The binder covers a mostly helical surface of the flagellar protein FliJ from Bacillota, where two stretches of helix and the short loop between them present a mix of nonpolar, polar and charged side chains. It is a 92-residue minibinder that meets this surface with two helices of its own.

Target sequence: MKKFSFSLQKVLEIKEQLLDNLKIELGNLNNDMRKIDMAIEKLRLQFSDINDEFTHKSSVSITVGEMTYYKMLMEDILKQIERKQEEKQMLIKKIEAKRLEIVSMNMEISSFEKLKEKELDKYNKALIKSEELFIEEFVSNKSMTNEYAL

Starting binder sequence: SLEETRRQEQAAAEKSAKKTVKARKVYKKAMKKIQEEDDVEAGLTEGEKDDKKRKAKFQALRDKVWDKYKAGFAKIFAEVDKSLQEIAEAAA

The two are predicted to dock like this:
């Protein structure tokens, strides 16, 4: 009797490899999200530092020229933060799409694993039947051999 | 006169500065309160799933406070620009 062999084993292995690659890609996207969050926090700290300097100068004496300078600096940082937030929104969509791909692949793999279980059950039943037939032939041949020894 | 124009410009700058100090005080107070609440919930949170929910909740609150603070500055600077323009036009 042949060893058990799942007819779609290579397809299952390919899908498992694809799942691993999807998980790696999701990890990279999550790392990119952390980098964007860090960049936004750094920009907020820069804005806070400039704002503290502006507040201090305003409490002592500030000219219109100085006011305009700080306004331009703070507005530029706010624009940079807005652009990073837009990048973040696009990345959120990519992460969600990747998570859905992973869910779908897990469902496919589960279906193949159930099919493999069904094929293994059929194989085991065939193996048992084959063993029963061999025993019946052995017993019958031994009975004929005993008959000749008469 | 030039001296009067400079006085009006300085008054507009000082008015803007007072609004800026108040806005930053409100911002710092709101952020401190959020941090205190986050710290309390962190001590009560068990498990990775609930910890992620807590972090997302308080990050959303910080973002909301930041957006309000940012909008306040945009409004203050727009008022300064308008005041300076009116002063320049009156001097012309």
């Amino acid at each position: 009797m042949k060893k058990f062999s799942f007819s779609l084993q290579k397809v299952l292995e390919i899908k498992e490899q694809l799942l691993d690659n999807l998980k790696i890609e999701l990890g990279n996207l999550n790392n990119d999200m952390r980098k964007i969050d860090m960049a936004i926090e750094k920009l907020r700290l820069q804005f806070s530092d400039i704002n503290d300097e502006f507040t201090h100068k305003s409490s002592v004496s500030i000219t219109v020229g100085e006011m305009t300078y700080y306004k331009m600096l703070m507005e530029d940082i706010l624009k940079q933060i807005e652009r990073k937030q837009e990048e973040k929104q696009m990345l959120i969509k990519k992460i969600e799409a990747k998570r859905l791909e992973i869910v779908s692949m897990n469902m496919e793999i589960s279906s193949f694993e159930k099919l493999k279980e069904k094929e293994l059950d059929k194989y085991n039943k065939a193996l048992i039947k084959s063993e029963e037939l061999f025993i019946e032939e052995f017993v019958s041949n031994k009975s004929m051999t005993n008959e000749y020894a008469l | 006169s030039l001296e009067e124009t400079r006085r009006q410009e300085q008054a507009a700058a000082e008015k803007s500065a007072k609004k800026t100090v108040k806005a930053r005080k409100v911002y710092k107070k709101a952020m401190k309160k959020i941090q205190e609440e986050d710290d309390v919930e962190a001590g009560l949170t068990e498990g990775e799933k609930d910890d992620k929910k807590r972090k997302a909740k308080f990050q959303a609150l910080r973002d909301k406070v930041w957006d309000k603070y940012k909008a306040g500055f945009a409004k203050i600077f727009a008022e300064v620009d308008k005041s300076l323009q009116e002063i320049a036009e009156a001097a012309a």

All structures and binding effects here, however plausible, are computed predictions rather than measurements. Each round makes one mutation in the template, the best binder so far, and compares the variant with it.

## Round 1: K70Y

Problem: Does K70Y improve predicted binding to the target?

Solution: No, it is roughly neutral. Lys70, on the binder's second helix, rests against target Leu78, and tyrosine does the same. The leucine seems equally well served by a lysine's hydrocarbon stem or an aromatic ring. The template keeps Lys70.

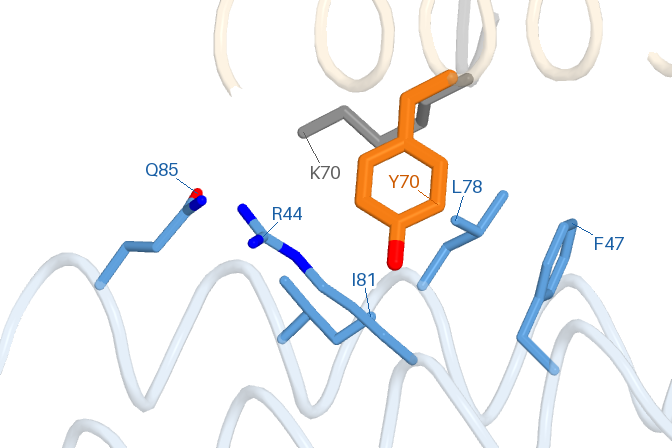
K70Y near target Phe47, Leu78 and Ile81, with the old side chain in gray, the new one in orange and target residues in blue. Only one of the repeated predictions is pictured each time, with dashes for its possible hydrogen bonds; the description keeps to bonds found in a majority of the models.

## Round 2: F77Y

Problem: Weaker or stronger in the predictions: the binder with F77Y?

Solution: Neither. Phe77, on the binder's second helix, lies against target Lys71 and Met74. Tyrosine keeps both contacts and also reaches target Phe54, but its hydroxyl makes no hydrogen bond to the target. The shared ring probably does the useful work, and Phe77 stays.

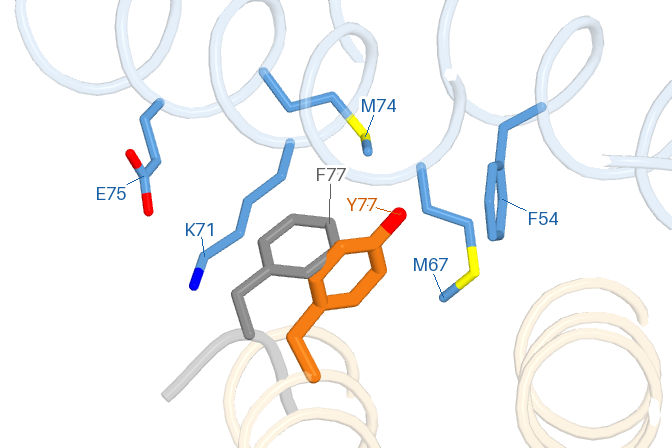
F77Y among target Phe54, Lys71 and Met74.

## Round 3: W66Y

Problem: Would dropping W66Y from the panel mean missing a better binder?

Solution: No, drop it; predicted binding declines sharply. Trp66, on the binder's second helix, spans target Arg44, Phe47, Leu78 and Ile81. The tyrosine variant cannot be placed reliably on the target, so its contacts are unknown. A single ring may be too small for this broad, largely nonpolar patch.

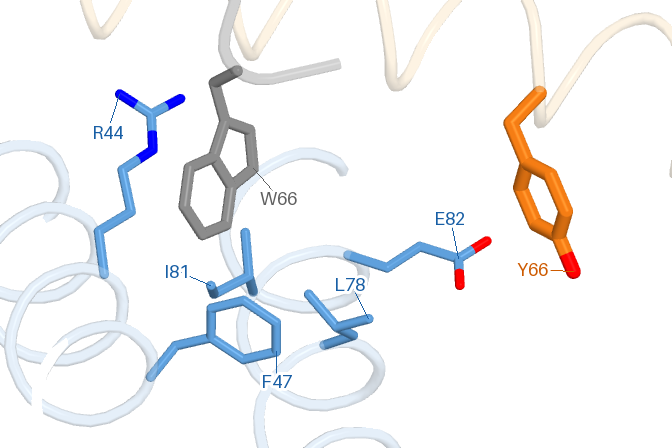
W66Y, laid onto the template's pose, beside target Arg44, Phe47, Leu78 and Ile81.

## Round 4: E9M

Problem: Would the binder bind better or worse after E9M?

Solution: Neither, it is expected to be similar. Glu9, on the binder's first helix, touches target Val64, as does methionine. A nonpolar side chain suits valine in principle, but this one finds no further partner. The template is unchanged.

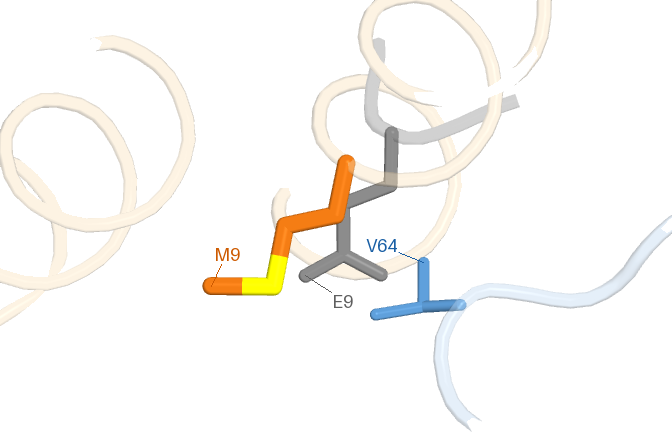
E9M next to target Val64.

## Round 5: V80F

Problem: Does V80F improve binding to the target?

Solution: Yes, it is predicted to. Val80, on the binder's second helix, only grazes target Met67, whereas phenylalanine reaches far enough to settle against it. Aromatic rings pair well with methionine, which probably explains the gain.

Elsewhere, binder Ala13 picks up target Val64 and binder Val21 meets target Ser58 and Ser59, while binder Asp63 and Trp66 lose touch with target Arg44. V80F enters the template.

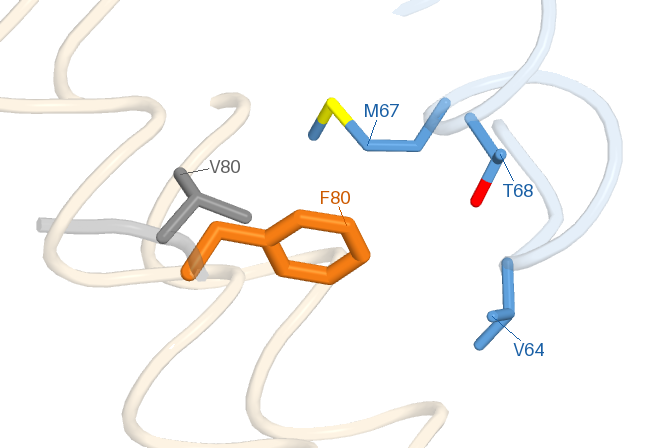
V80F with target Val64, Met67 and Thr68.

## Round 6: F73M

Problem: Weaker or stronger: the binder with F73M?

Solution: Stronger, by prediction. Phe73, on the binder's second helix, presses on target Met74 and Leu78, while methionine only brushes Met74, so the local contacts do not explain the gain.

A flexible side chain may let the binder sit differently: its Ala13 and Ser16 now meet target Met67, and its Ala17 trades target Ser58 for Phe54. F73M is carried forward.

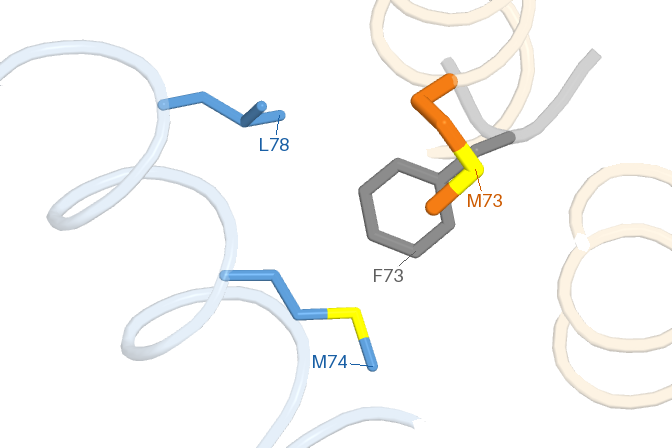
F73M beside target Met74 and Leu78.

## Round 7: A13M

Problem: Would leaving out A13M mean missing a better binder?

Solution: No, leave it out; modelled binding declines. Ala13, on the binder's first helix, fits against target Val64 and Met67. Methionine keeps Val64 but exchanges Met67 for the target's loop residues Ile62 and Thr63, and binder Gln10 loses its hydrogen bond to the backbone of target Ile62. The extra bulk probably displaces the helix.

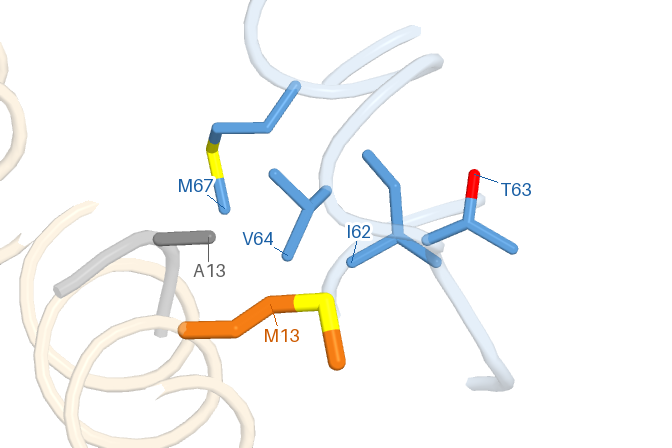
A13M with target Ile62, Thr63, Val64 and Met67.

## Round 8: A13Q

Problem: Would the binder bind better or worse after A13Q?

Solution: Worse, the prediction suggests. Glutamine keeps alanine's contacts with target Val64 and Met67, adds Ile62 and Thr63, and hydrogen-bonds to the Ile62 backbone. Yet binder Gln10 again loses its own bond there, and binder Ala17 leaves target Phe54. With a polar and a nonpolar replacement both doing harm, size is the likely cause. The template keeps Ala13.

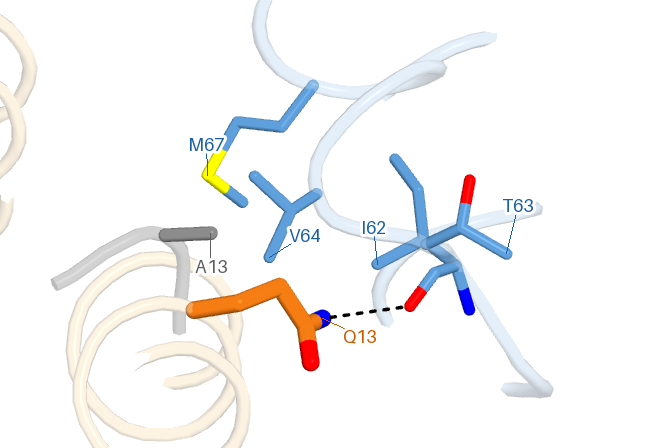
A13Q with target Ile62, Thr63, Val64 and Met67.

## Round 9: E9P

Problem: Does E9P improve predicted binding to the target?

Solution: No, it is roughly neutral. Binder Glu9 only skims target Val64 in this template, and proline does no more. Proline often disrupts helices, but no clear penalty appears at this edge of the interface. Glu9 stays.

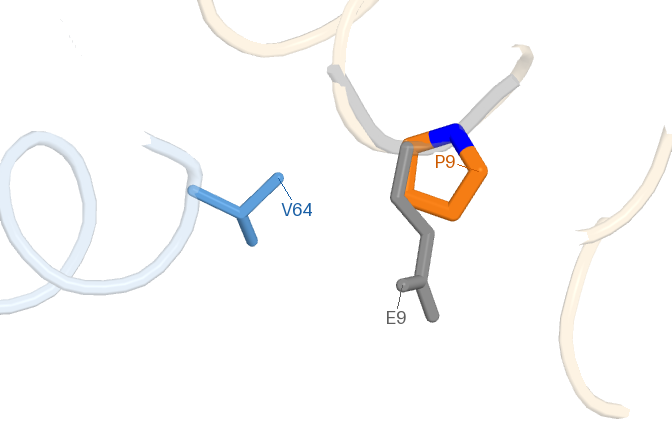
E9P next to target Val64.

## Round 10: D81L

Problem: Weaker or stronger, as modelled: the binder with D81L?

Solution: Neither. Asp81, on the binder's second helix, forms a salt bridge with target Lys71 but also sits near the negative charge of target Glu75. Leucine still touches the lysine while removing both the attraction and the repulsion, which may roughly cancel. The template keeps Asp81.

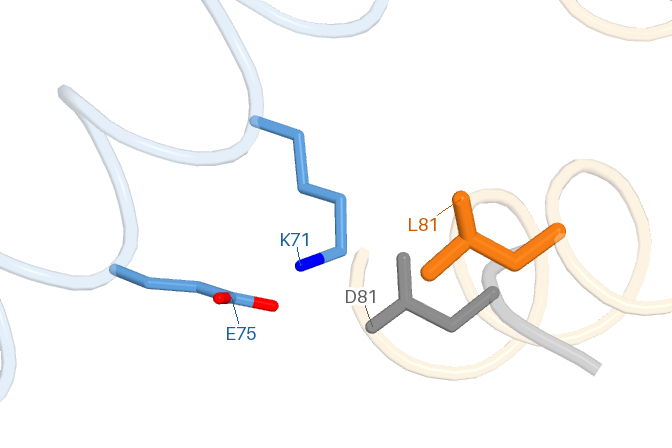
D81L beside target Lys71 and Glu75.

## Round 11: E9Q

Problem: Would dropping E9Q mean missing a better binder?

Solution: No, it is predicted to bind about the same. Glutamine removes the charge of binder Glu9 and, like it, hardly reaches target Val64. Three quite different replacements have now made little difference, suggesting that the target asks little of this position. The template is unchanged.

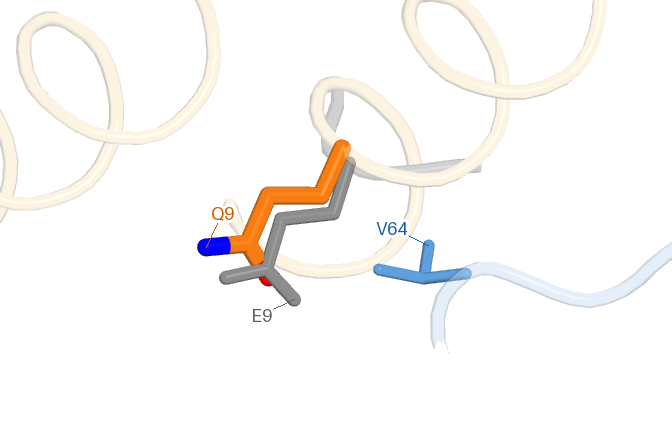
E9Q next to target Val64.

## Round 12: R24Y

Problem: Would the binder bind better or worse after R24Y?

Solution: Neither, computed binding is similar. Arg24, on the binder's first helix, lies against target Phe47 and Asn51. Tyrosine keeps both and adds a hydrogen bond to target Ser48. That bond may only repay the cost of taking these polar groups out of water. Arg24 stays in the template.

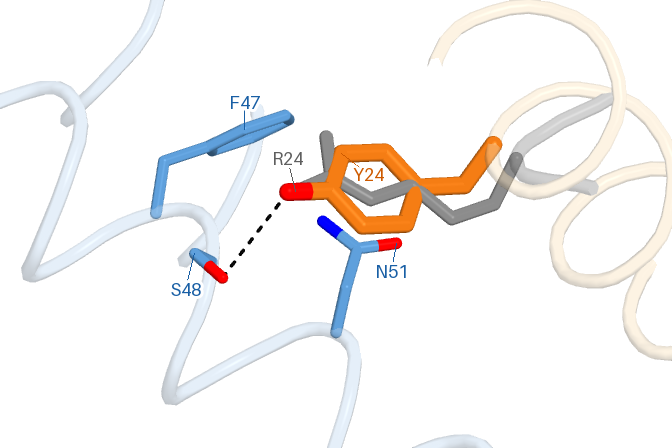
R24Y among target Phe47, Ser48 and Asn51.

## Round 13: F80Y

Problem: Does F80Y improve binding to the target?

Solution: No, the predicted effect is roughly neutral. Like binder Phe80, tyrosine rests on target Met67 and Lys71, and it adds hydrogen bonds to target Thr68 and the Val64 backbone. Binder Leu84, however, loses target Val64. The ring appears to matter more than the hydroxyl, and Phe80 is retained.

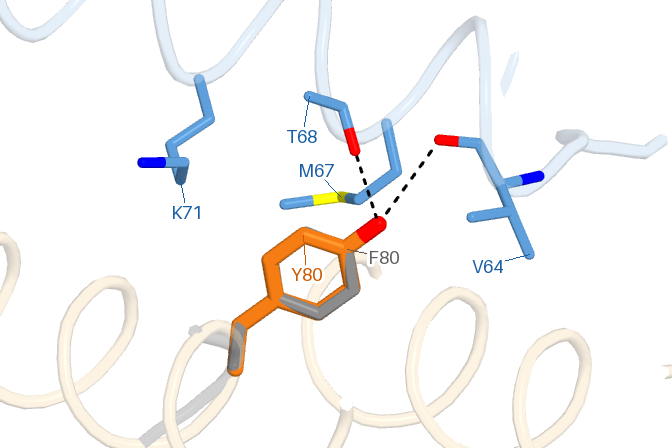
F80Y with target Val64, Met67, Thr68 and Lys71.

## Round 14: F80I

Problem: Weaker or stronger: the binder with F80I?

Solution: Much weaker, by prediction. Where binder Phe80 covers target Met67 and Lys71, isoleucine makes no lasting contact with the target. Binder Ala13, Ala17 and Thr20 also lose nonpolar contacts. Isoleucine is short and branched, like the original valine, so hydrophobicity without reach seems insufficient. The template keeps Phe80.

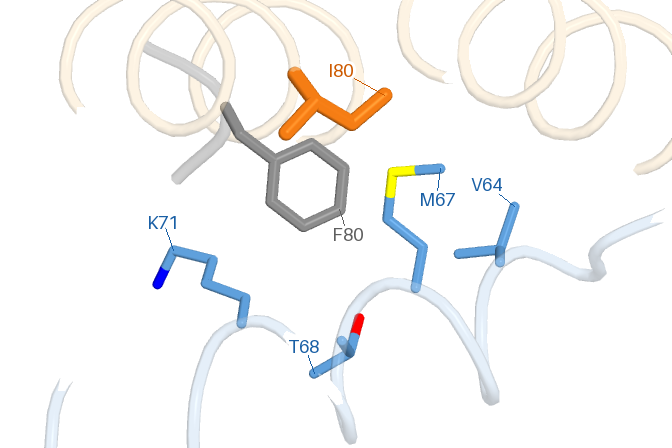
F80I with target Val64, Met67, Thr68 and Lys71.

## Round 15: K28T

Problem: Would setting K28T aside mean missing a better binder?

Solution: No, set it aside; predicted binding declines. Lys28, on the binder's first helix, is just within reach of target Asp52. Threonine has no consistent partner, and binder Thr20 loses target Met74. Opposite charges attract even without close packing, so the lysine may contribute more than its faint contact suggests.

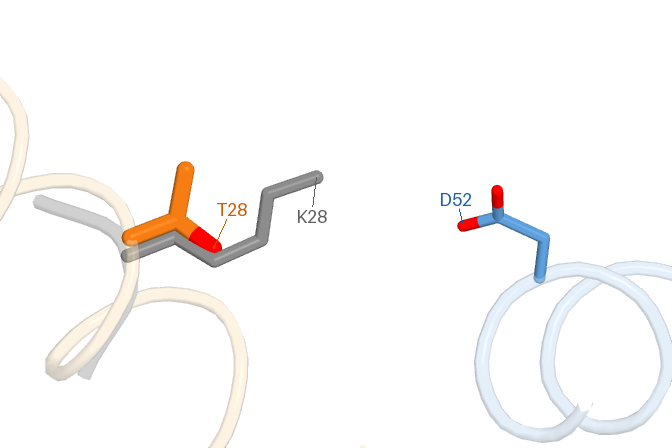
K28T near target Asp52.

## Round 16: T20I

Problem: Would the binder bind better or worse after T20I?

Solution: Neither, it is expected to be similar. Thr20, on the binder's first helix, touches target Phe54 and Met74; isoleucine keeps Phe54 and swaps Met74 for Met67. Binder Arg24 gains polar links to target Ser48 and Asp52, while binder Phe77 loses target Met67. These exchanges may balance out, and Thr20 stays.

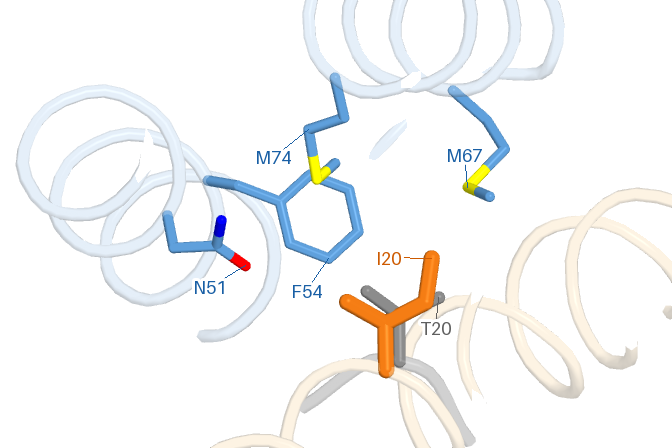
T20I among target Phe54, Met67 and Met74.

## Round 17: R24H

Problem: Does R24H improve predicted binding to the target?

Solution: Yes. Binder Arg24 lies against target Phe47 and Asn51, whereas histidine nestles among target Ser48, Asn51 and Asp52, hydrogen-bonding to both the backbone and the side chain of Asp52.

Salt bridges also form from binder Lys28 to target Asp52 and from binder Asp63 to target Arg44, and binder Tyr69 hydrogen-bonds to target Asn51. The compact ring plausibly lets this polar patch fit more closely, outweighing the packing lost at binder Thr20 and Leu84. R24H joins the template.

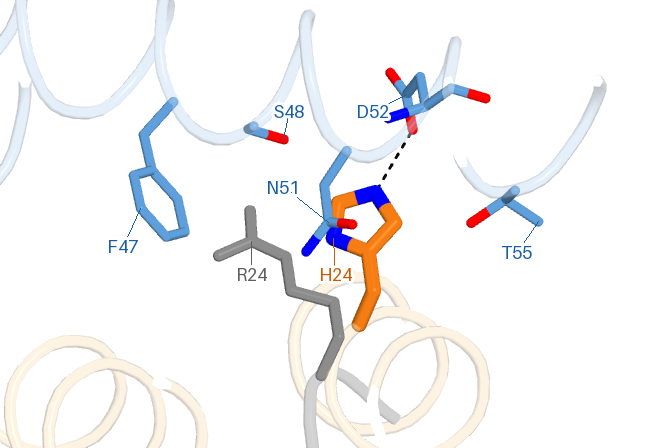
R24H among target Phe47, Ser48, Asn51 and Asp52.

## What the target wants

The best design carries V80F, F73M and R24H. It is predicted to bind far better than the starting binder, and its interface is modelled with confidence.

Final binder sequence: SLEETRRQEQAAAEKSAKKTVKAHKVYKKAMKKIQEEDDVEAGLTEGEKDDKKRKAKFQALRDKVWDKYKAGMAKIFAEFDKSLQEIAEAAA

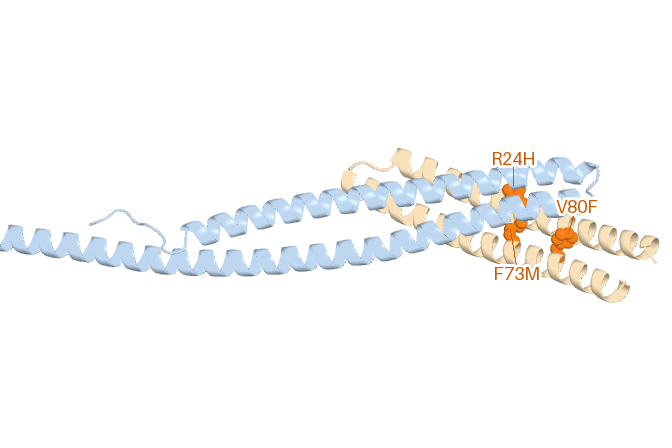
The whole final complex, with the target in pale blue, the binder in pale orange and the side chains changed by R24H, F73M and V80F as orange spheres.

On the binder's second helix, the predictions favor large aromatic side chains: tryptophan at 66 over target Arg44, Phe47, Leu78 and Ile81, and phenylalanine or tyrosine at 77 and 80 around target Met67, Lys71 and Met74. Between them, at binder position 73, flexible methionine is preferred to phenylalanine.

On the binder's first helix, they favor a small residue at 13, which appears to let binder Gln10 reach the backbone of the target's loop, along with histidine at 24 and lysine at 28 facing target Asp52. Binder positions 9, 20, 70 and 81 tolerate the replacements tried, without clear benefit.

The changes to avoid in the binder, as predicted, are shrinking Trp66 to tyrosine, placing a short branched side chain at 80, adding bulk at 13 and trading Lys28 for threonine.